# Side-chain replacements in a minibinder against a DUF306 protein

The target, a DUF306 domain-containing protein from Cyanophyceae: MKALLRNSIGMISAIAFFGTNSASANTMISLSGSWQLANMTAGNSPMPMLPAGDIPLSAEFSDGQIFGSGGCNRFIGGYEAKSGTVKISTLASTFMACEEPIMSQETRFLTALQGAERYEVDQGQLTIFYKTEQGEGVLRFVSQGSQPVPAMW

The starting binder, 70 residues long: SEADRILARLERMEREFRENVETAREYIERLRAAGRPKLERAARARFEEWKKVFVKFYKKLLKRYERERR

Co-folded model of the target and the binder:
Amino acid sequence: MKALLRNSIGMISAIAFFGTNSASANTMISLSGSWQLANMTAGNSPMPMLPAGDIPLSAEFSDGQIFGSGGCNRFIGGYEAKSGTVKISTLASTFMACEEPIMSQETRFLTALQGAERYEVDQGQLTIFYKTEQGEGVLRFVSQGSQPVPAMW
Amino acid sequence: SEADRILARLERMEREFRENVETAREYIERLRAAGRPKLERAARARFEEWKKVFVKFYKKLLKRYERERR
């Protein structure tokens, strides 16, 4: 473990300069950006599932890569998006165990992401429509720049 | 600039990599100390897979950075 970790770290360039970060996820049609899950639904349930606890579920889309947190583990993968359709690759994640309901929530979130088929972006809100073998549903995100007031009225 | 945006993302990826390495080391040690060798092996294998995928995406973004800084 130790030798492999040091080897991977050594790949990073010693570039001494970097620019400013800019949040672009709130543009009208762009999937790109940083998003926090507000809720997700499955089937025709009348009540959406809200993320448990204070641990946010997140996804960032940039340069053909998706990455973020499922609450317990970090994940990364590829995506392709065009004209309101999206396809997300198999996600690679770290393999830690956390307590329930965080683990079940993470599994549902990552499974739903890997079933993504369509998306809509509107005024800092991202909606992903997914389908899995267990059924269909919706992931609803807000831009990470849209706090401090919850928009779930 | 585009190069500056990409550099910022590369730096975020570097921090995430370091943090995940440290967290994984601690978790794997806890599994070993608890006498859970099957889970320990699974966690190591998953972490190695995650590293390979992460490094692949990092390298692709680094190549793009080099093109953009010109």
């Amino acid at each position: 473990m130790k030798a492999l970790l040091r080897n991977s770290i050594g790949m990073i360039s010693a570039i001494a300069f970097f620019g400013t970060n800019s949040a672009s996820a709130n543009t009208m049609i762009s999937l790109s950006g940083s998003w926090q899950l507000a809720n997700m639904t499955a089937g025709n349930s009348p009540m959406p599932m809200l993320p448990a606890g204070d641990i946010p579920l997140s996804a960032e889309f940039s340069d053909g890569q998706i990455f973020g947190s499922g609450g317990c583990n970090r994940f990364i993968g590829g995506y392709e998006a065009k004209s309101g359709t999206v396809k997300i690759s198999t996600l690679a994640s770290t393999f830690m165990a956390c307590e329930e309901p965080i683990m079940s929530q993470e599994t549902r979130f990552l499974t739903a992401l890997q079933g993504a088929e369509r998306y809509e972006v509107d005024q800092g809100q991202l909606t992903i429509f997914y389908k899995t073998e267990q059924g269909e549903g919706v992931l609803r995100f807000v831009s990470q720049g849209s706090q401090p007031v919850p928009a779930m009225w | 600039s585009e190069a500056d945006r990409i550099l910022a993302r590369l730096e975020r990826m570097e921090r995430e990599f370091r943090e995940n390495v440290e967290t994984a080391r601690e978790y794997i040690e806890r599994l070993r100390a608890a006498g859970r060798p099957k889970l320990e092996r699974a966690a190591r294998a998953r972490f190695e897979e995650w590293k390979k995928v992460f490094v692949k995406f990092y390298k692709k973004l680094l190549k793009r950075y080099e093109r953009e800084r010109r």

The binder laid two helices across the target's strand residues E60, S62, Q65, F67, R74, I76 and G77, and its loop residues D63 and A92 through A97. Every structure and outcome here was computed, and none was measured at the bench. Each mutant was built on the running best and compared with it.

## R9A and R64E

Binder R9, on helix 1, hydrogen-bonded to target Q65 and rested on F67, while binder R64, on helix 2, formed a salt bridge with target D63. Replacing both was predicted to be very harmful, and no reliable binding arrangement emerged. Alanine cannot make arginine's contacts, and glutamate would probably repel target D63, but either could have been responsible.

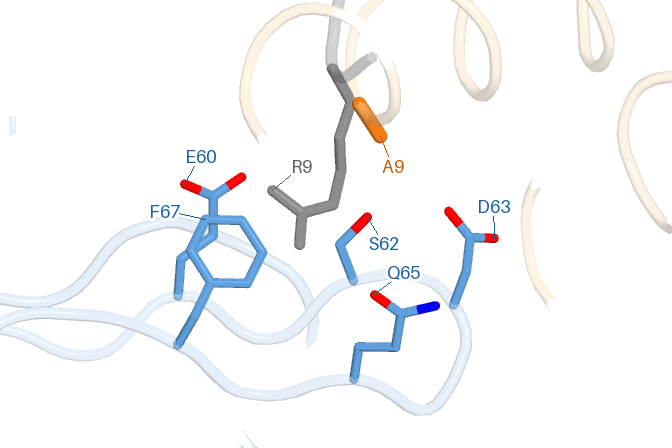
R9A near target E60, S62, D63, Q65 and F67, with the old side chain gray, the new one orange and the target's residues blue. Dashes in these pictures mark polar contacts in a single prediction; the text counts only contacts that most of the models share.

## E48F and F54Q

On helix 2, binder E48 had no consistent partner and F54 lay against target I76. The modelled interface deteriorated severely, leaving the binder's placement uncertain. A polar amide probably suited the isoleucine poorly, although the new phenylalanine at 48 may have contributed.

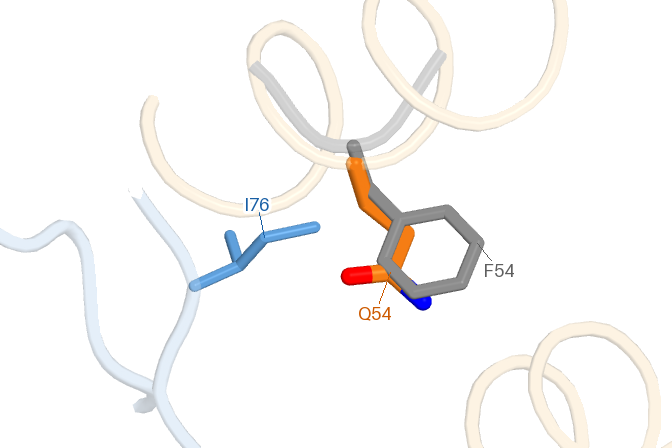
F54Q beside target I76.

## W50F

Binder W50, on helix 2, covered the target loop at A92, S93 and T94. Phenylalanine was predicted to be harmful. The binder shifted, its F50 reached target F75 and I76 as well as the loop, and its M13 met target F67. These added contacts did not explain the loss.

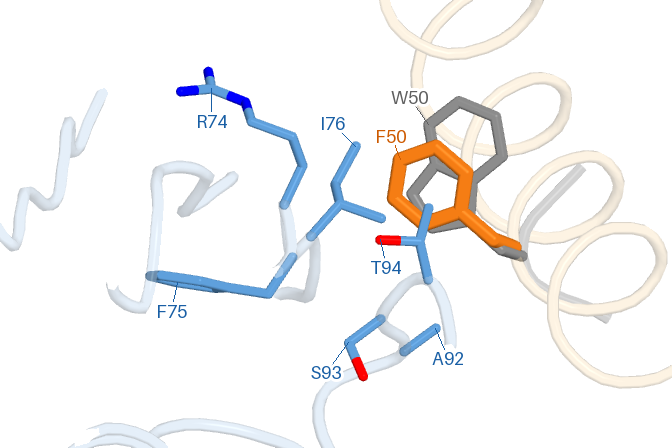
W50F among target R74, F75, I76, A92, S93 and T94.

## A24S and K60D

Neither binder A24, on helix 1, nor binder K60, on helix 2, touched the target consistently. With both replaced, the modelled interface improved, and this mutant became the running best. The binder moved, bringing S24 just within reach of target T94 and D60 of target Q65. Such faint contacts explained little, and neither replacement could be credited alone.

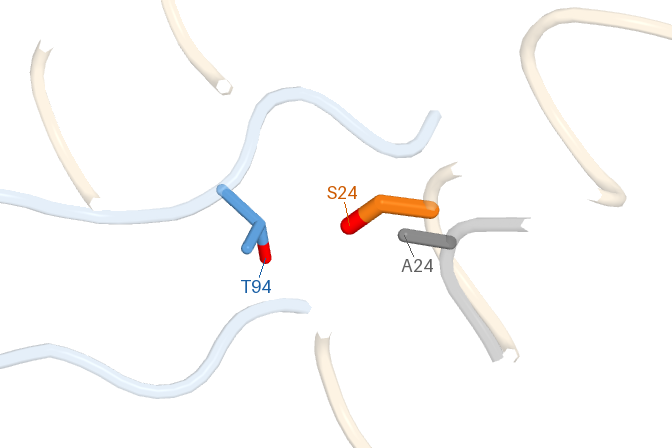
A24S near target T94.

## F57M and D60K

Binder F57, on helix 2, lay across target Q65, I76, G77 and G78, with a backbone hydrogen bond to Q65, which binder D60 also grazed. The pair of replacements was predicted to be harmful. M57 kept the hydrogen bond but lost target G78, and the restored lysine had no steady partner. New contacts from binder R9 to target Q65 and binder Y27 to target F95 did not compensate. Flexible methionine may have covered the strands less well, or the aspartate may have been missed.

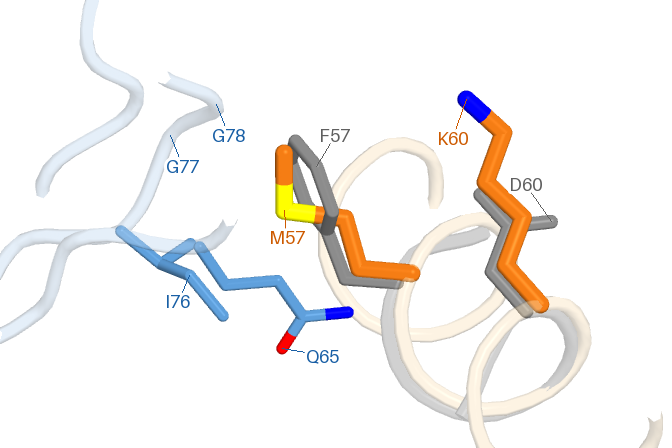
F57M and D60K near target Q65, I76, G77 and G78.

## N20D, S24A, F57M and D60K

This mutant repeated the previous pair and added replacements on helix 1, where binder N20 and S24 brushed target R74 and T94, respectively. The modelled interface deteriorated sharply. The binder shifted, and its D20 and E19 formed salt bridges with target R74, but M57 again missed target G78 and binder A42 left target F95. Both earlier adopted replacements had been undone, which may have outweighed the new charge pairs.

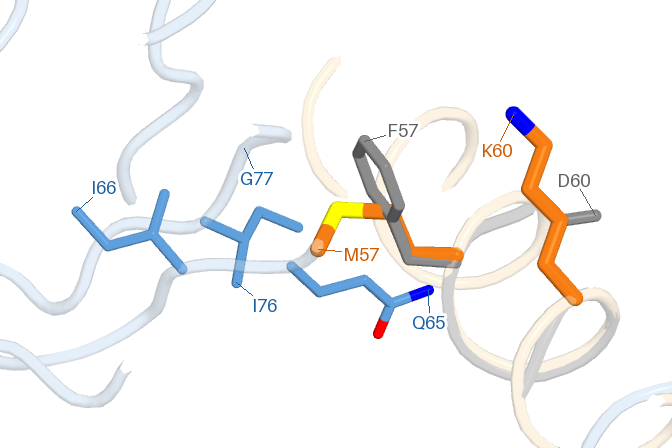
F57M and D60K near target Q65, I66, I76 and G77, with the old binder superimposed on the new pose.

## F57A and R64T

Here the binder's F57 ring, spanning target Q65 and I76 through G78, was replaced along with R64, the partner of target D63. The result was predicted to be harmful. A57 retained only the backbone hydrogen bond and its contact with target I76, and T64 scarcely reached D63. As the binder moved, its R12 also lost target E60. Reduced surface coverage and lost salt bridges were both plausible causes.

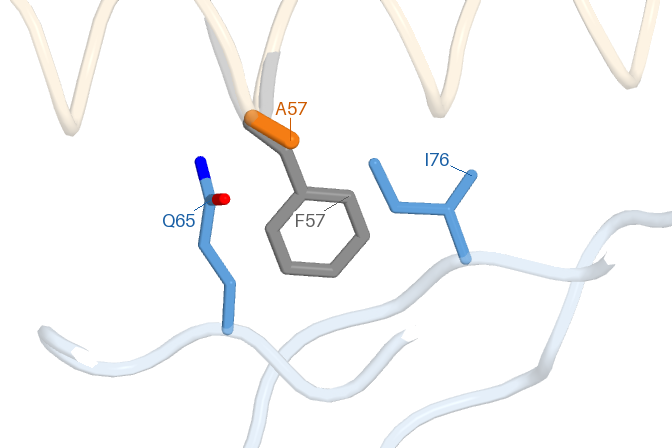
F57A near target Q65 and I76, with the old binder overlaid on the new pose.

## M13R, Y27F, F57L and R64K

On helix 1, binder M13 skimmed target Q65 and I76, and Y27 rested on target M96. On helix 2, F57 covered the strands and R64 paired with target D63. The modelled interface improved, and all four replacements entered the running best.

In the shifted pose, binder R13 formed a salt bridge with target E60 and lay on F67, which binder R9 left. F27 spread over target F95, M96 and A97, L57 exchanged target G78 for F67, and K64 kept the D63 salt bridge. Binder W50 and V53 also gained target I76, and binder F54 gained F67. Better charge pairing and nonpolar packing probably both helped, but no single replacement was isolated.

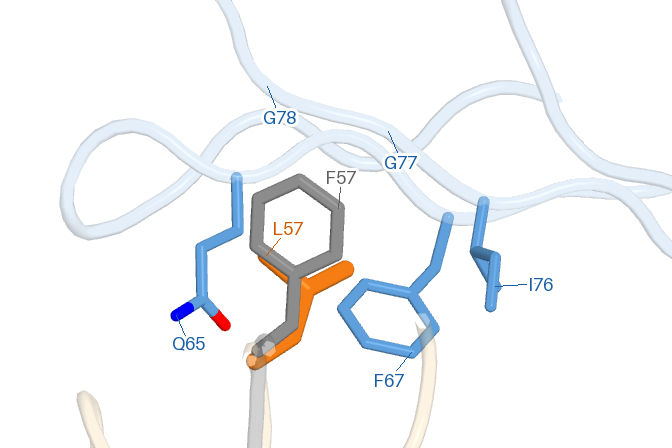
F57L against target Q65, F67, I76, G77 and G78.

## R13H and L57I

Binder R13 engaged target E60 and F67, and binder L57 covered target Q65, F67, I76 and G77. These replacements were predicted to be severely harmful, and the binder found no dependable position. Histidine is shorter than arginine and mostly neutral, while isoleucine branches close to the backbone and favors helices less than leucine. Either could have unsettled the packing around target F67.

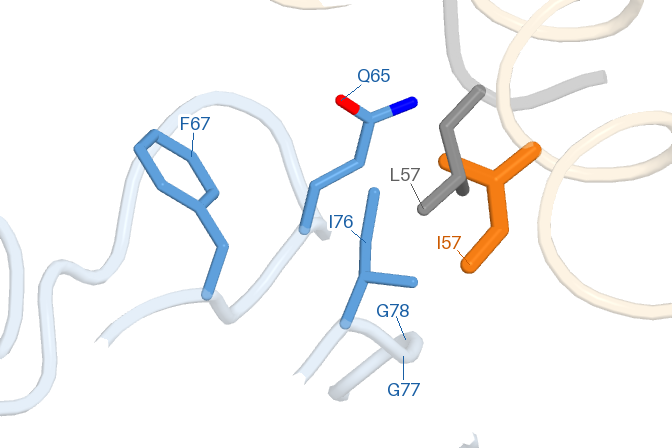
L57I near target Q65, F67, I76, G77 and G78.

## N20D, F27Y, A42M and R46Y

Binder N20 touched target R74 and T94, and F27 covered target F95 through A97. On helix 2, A42 and R46 both met target F95, with R46 also hydrogen-bonding to S93. The modelled interface deteriorated greatly. The binder shifted, D20 paired with target R74 but left T94, Y27 held only M96, and Y46 lost the hold on S93. The bulkier M42 and Y46 still touched target F95 and may have crowded the loop, though the effects could not be separated.

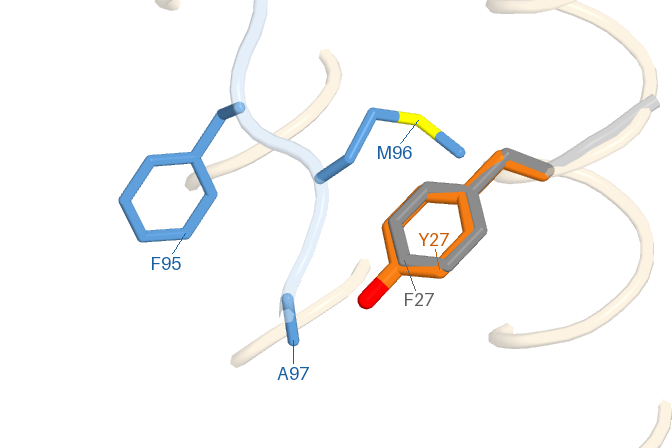
F27Y near target F95, M96 and A97, with the old binder superimposed on the new pose.

## W50F on a later background

Binder W50 now touched target I76 as well as A92, S93 and T94. This time phenylalanine was predicted to be helpful, and it joined the running best. F50 kept the same partners, while the binder shifted and its R9 lost a salt bridge with target E60. The contacts offered no clear explanation. Since the same replacement had been unfavorable in the starting design, the preferred ring size evidently depended on the rest of the binder.

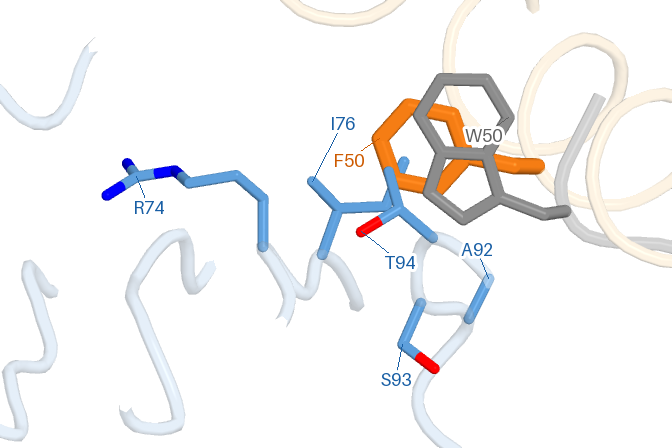
W50F among target R74, I76, A92, S93 and T94.

## I6H and F50S

Binder I6, on helix 1, had no regular target contact, whereas F50 sat between target I76 and the A92–T94 loop. The modelled interface deteriorated drastically, with no trustworthy pose remaining. Serine probably left the ring's space unfilled, although histidine at 6 might also have disturbed the binder's own packing.

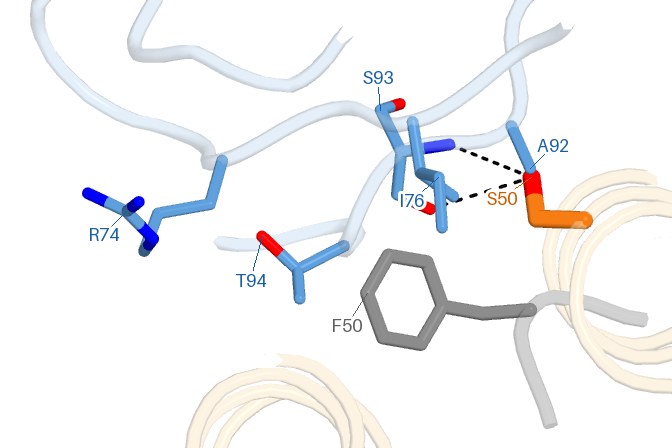
F50S near target R74, I76, A92, S93 and T94.

## E16K

Binder E16, on helix 1, only grazed target R74 at this stage. Reversing its charge was predicted to be harmless but brought no gain, so it was not kept. K16 sat near the like charge of target R74 and touched W153. In the shifted pose, binder R9 regained target E60 and binder L39 met F95, while binder R46 lost its hydrogen bond to S93. These gains and losses may have cancelled.

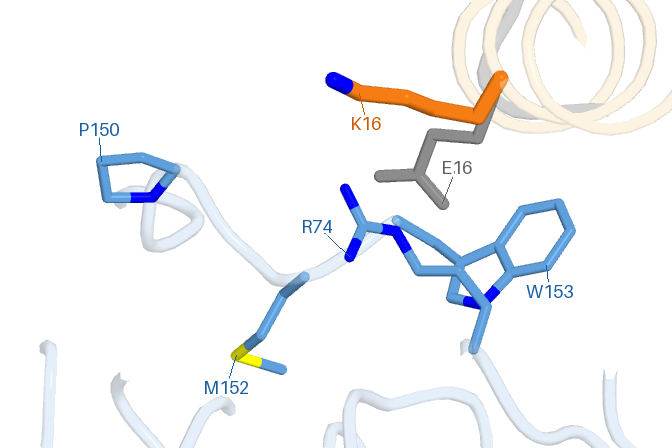
E16K near target R74, P150, M152 and W153.

## N20D and E49N

Binder N20 lay against target R74 and T94, and binder E49, on helix 2, had no lasting partner. The pair was predicted to be helpful and became part of the running best. D20 kept both contacts and added a salt bridge to target R74, binder E16 settled against that arginine, and N49 brushed target A92. The salt bridge was a plausible contributor, but N20D was never tested alone and had also appeared in two much poorer mutants.

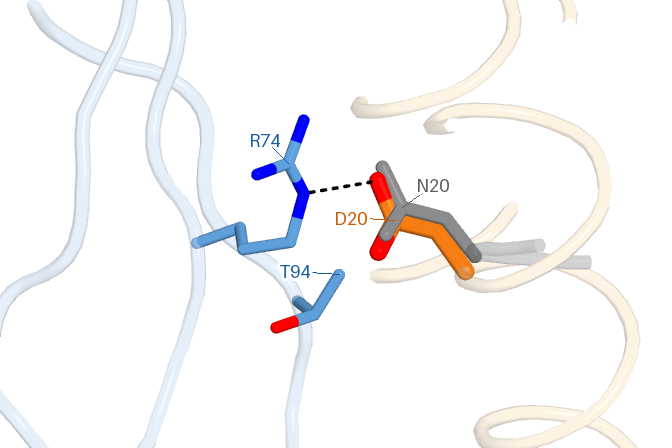
N20D beside target R74 and T94.

## L57R

Binder L57 packed against target Q65, F67, I76 and G77. With arginine there, the modelled interface deteriorated. R57 kept the backbone hydrogen bond to target Q65 and the other partners, but lost F67. A long, charged side chain probably fitted this largely nonpolar patch less well.

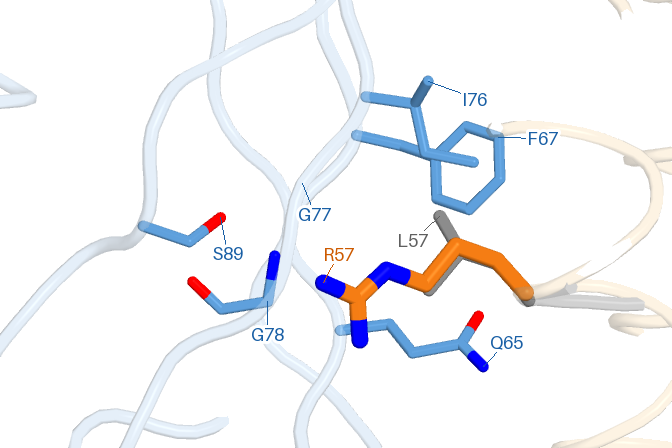
L57R near target Q65, F67, I76, G77, G78 and S89.

## S24D

Binder S24 lightly touched target T94 and M96. Aspartate was predicted to be harmless, leaving the interface about as good as before, and it was not adopted. D24 made no steady contact, while binder F47 gained target T94. The serine's contacts were apparently dispensable.

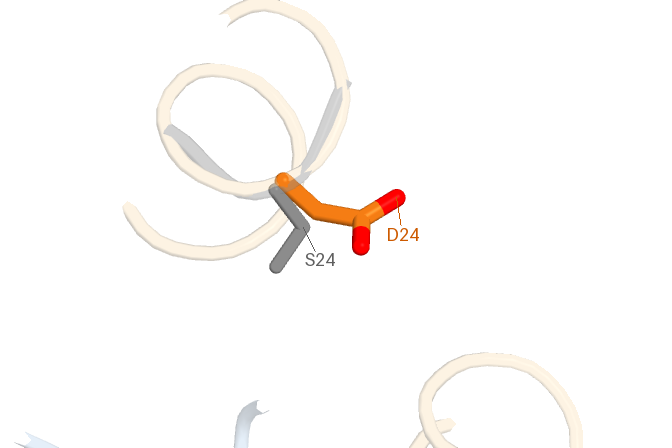
S24D, with the old binder overlaid on the new pose and no target residue close enough to draw.

## The final design and what the target wants

The best design overall was the N20D and E49N mutant: SEADRILARLERREREFREDVETSREFIERLRAAGRPKLERAARARFENFKKVFVKLYKDLLKKYERERR

It carried M13R, N20D, A24S, Y27F, E49N, W50F, F57L, K60D and R64K. Its interface was modelled with confidence and predicted to be far better than the starting one.

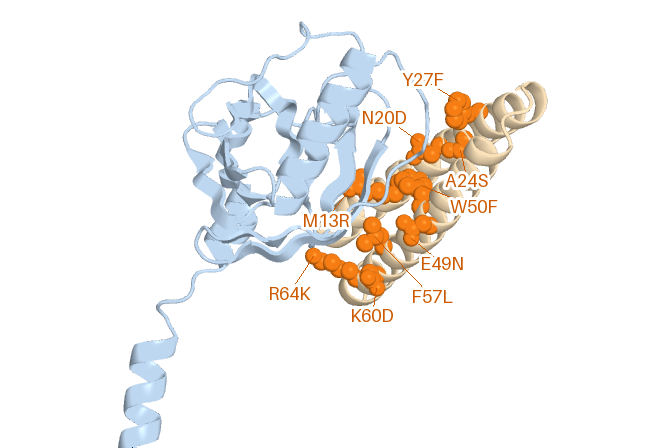
The final complex, with the target pale blue, the binder pale orange and side chains differing from the start as orange spheres.

The predictions favored a nonpolar core from binder F50, V53, F54 and L57, laid over target F67, I76, G77 and A92. Position 50 suited an aromatic ring, whose best size depended on the background, and the leading designs had leucine or phenylalanine at 57. At the target's S93–A97 loop, they favored designs with binder F27 over F95 and M96, and binder R46 hydrogen-bonded to S93.

Around this core, the favored design matched charges: binder R9, R12, R13 and K64 faced target E60 and D63, and binder D20 and E16 faced target R74. Binder positions 16 and 24 each tolerated a change in charge.

The predictions argued most directly against arginine at binder position 57. From combined replacements, they also cautioned against polar residues at 50 or 54, methionine, alanine or isoleucine at 57, added bulk at 42 and 46, and removing the positive charges at 9, 13 and 64.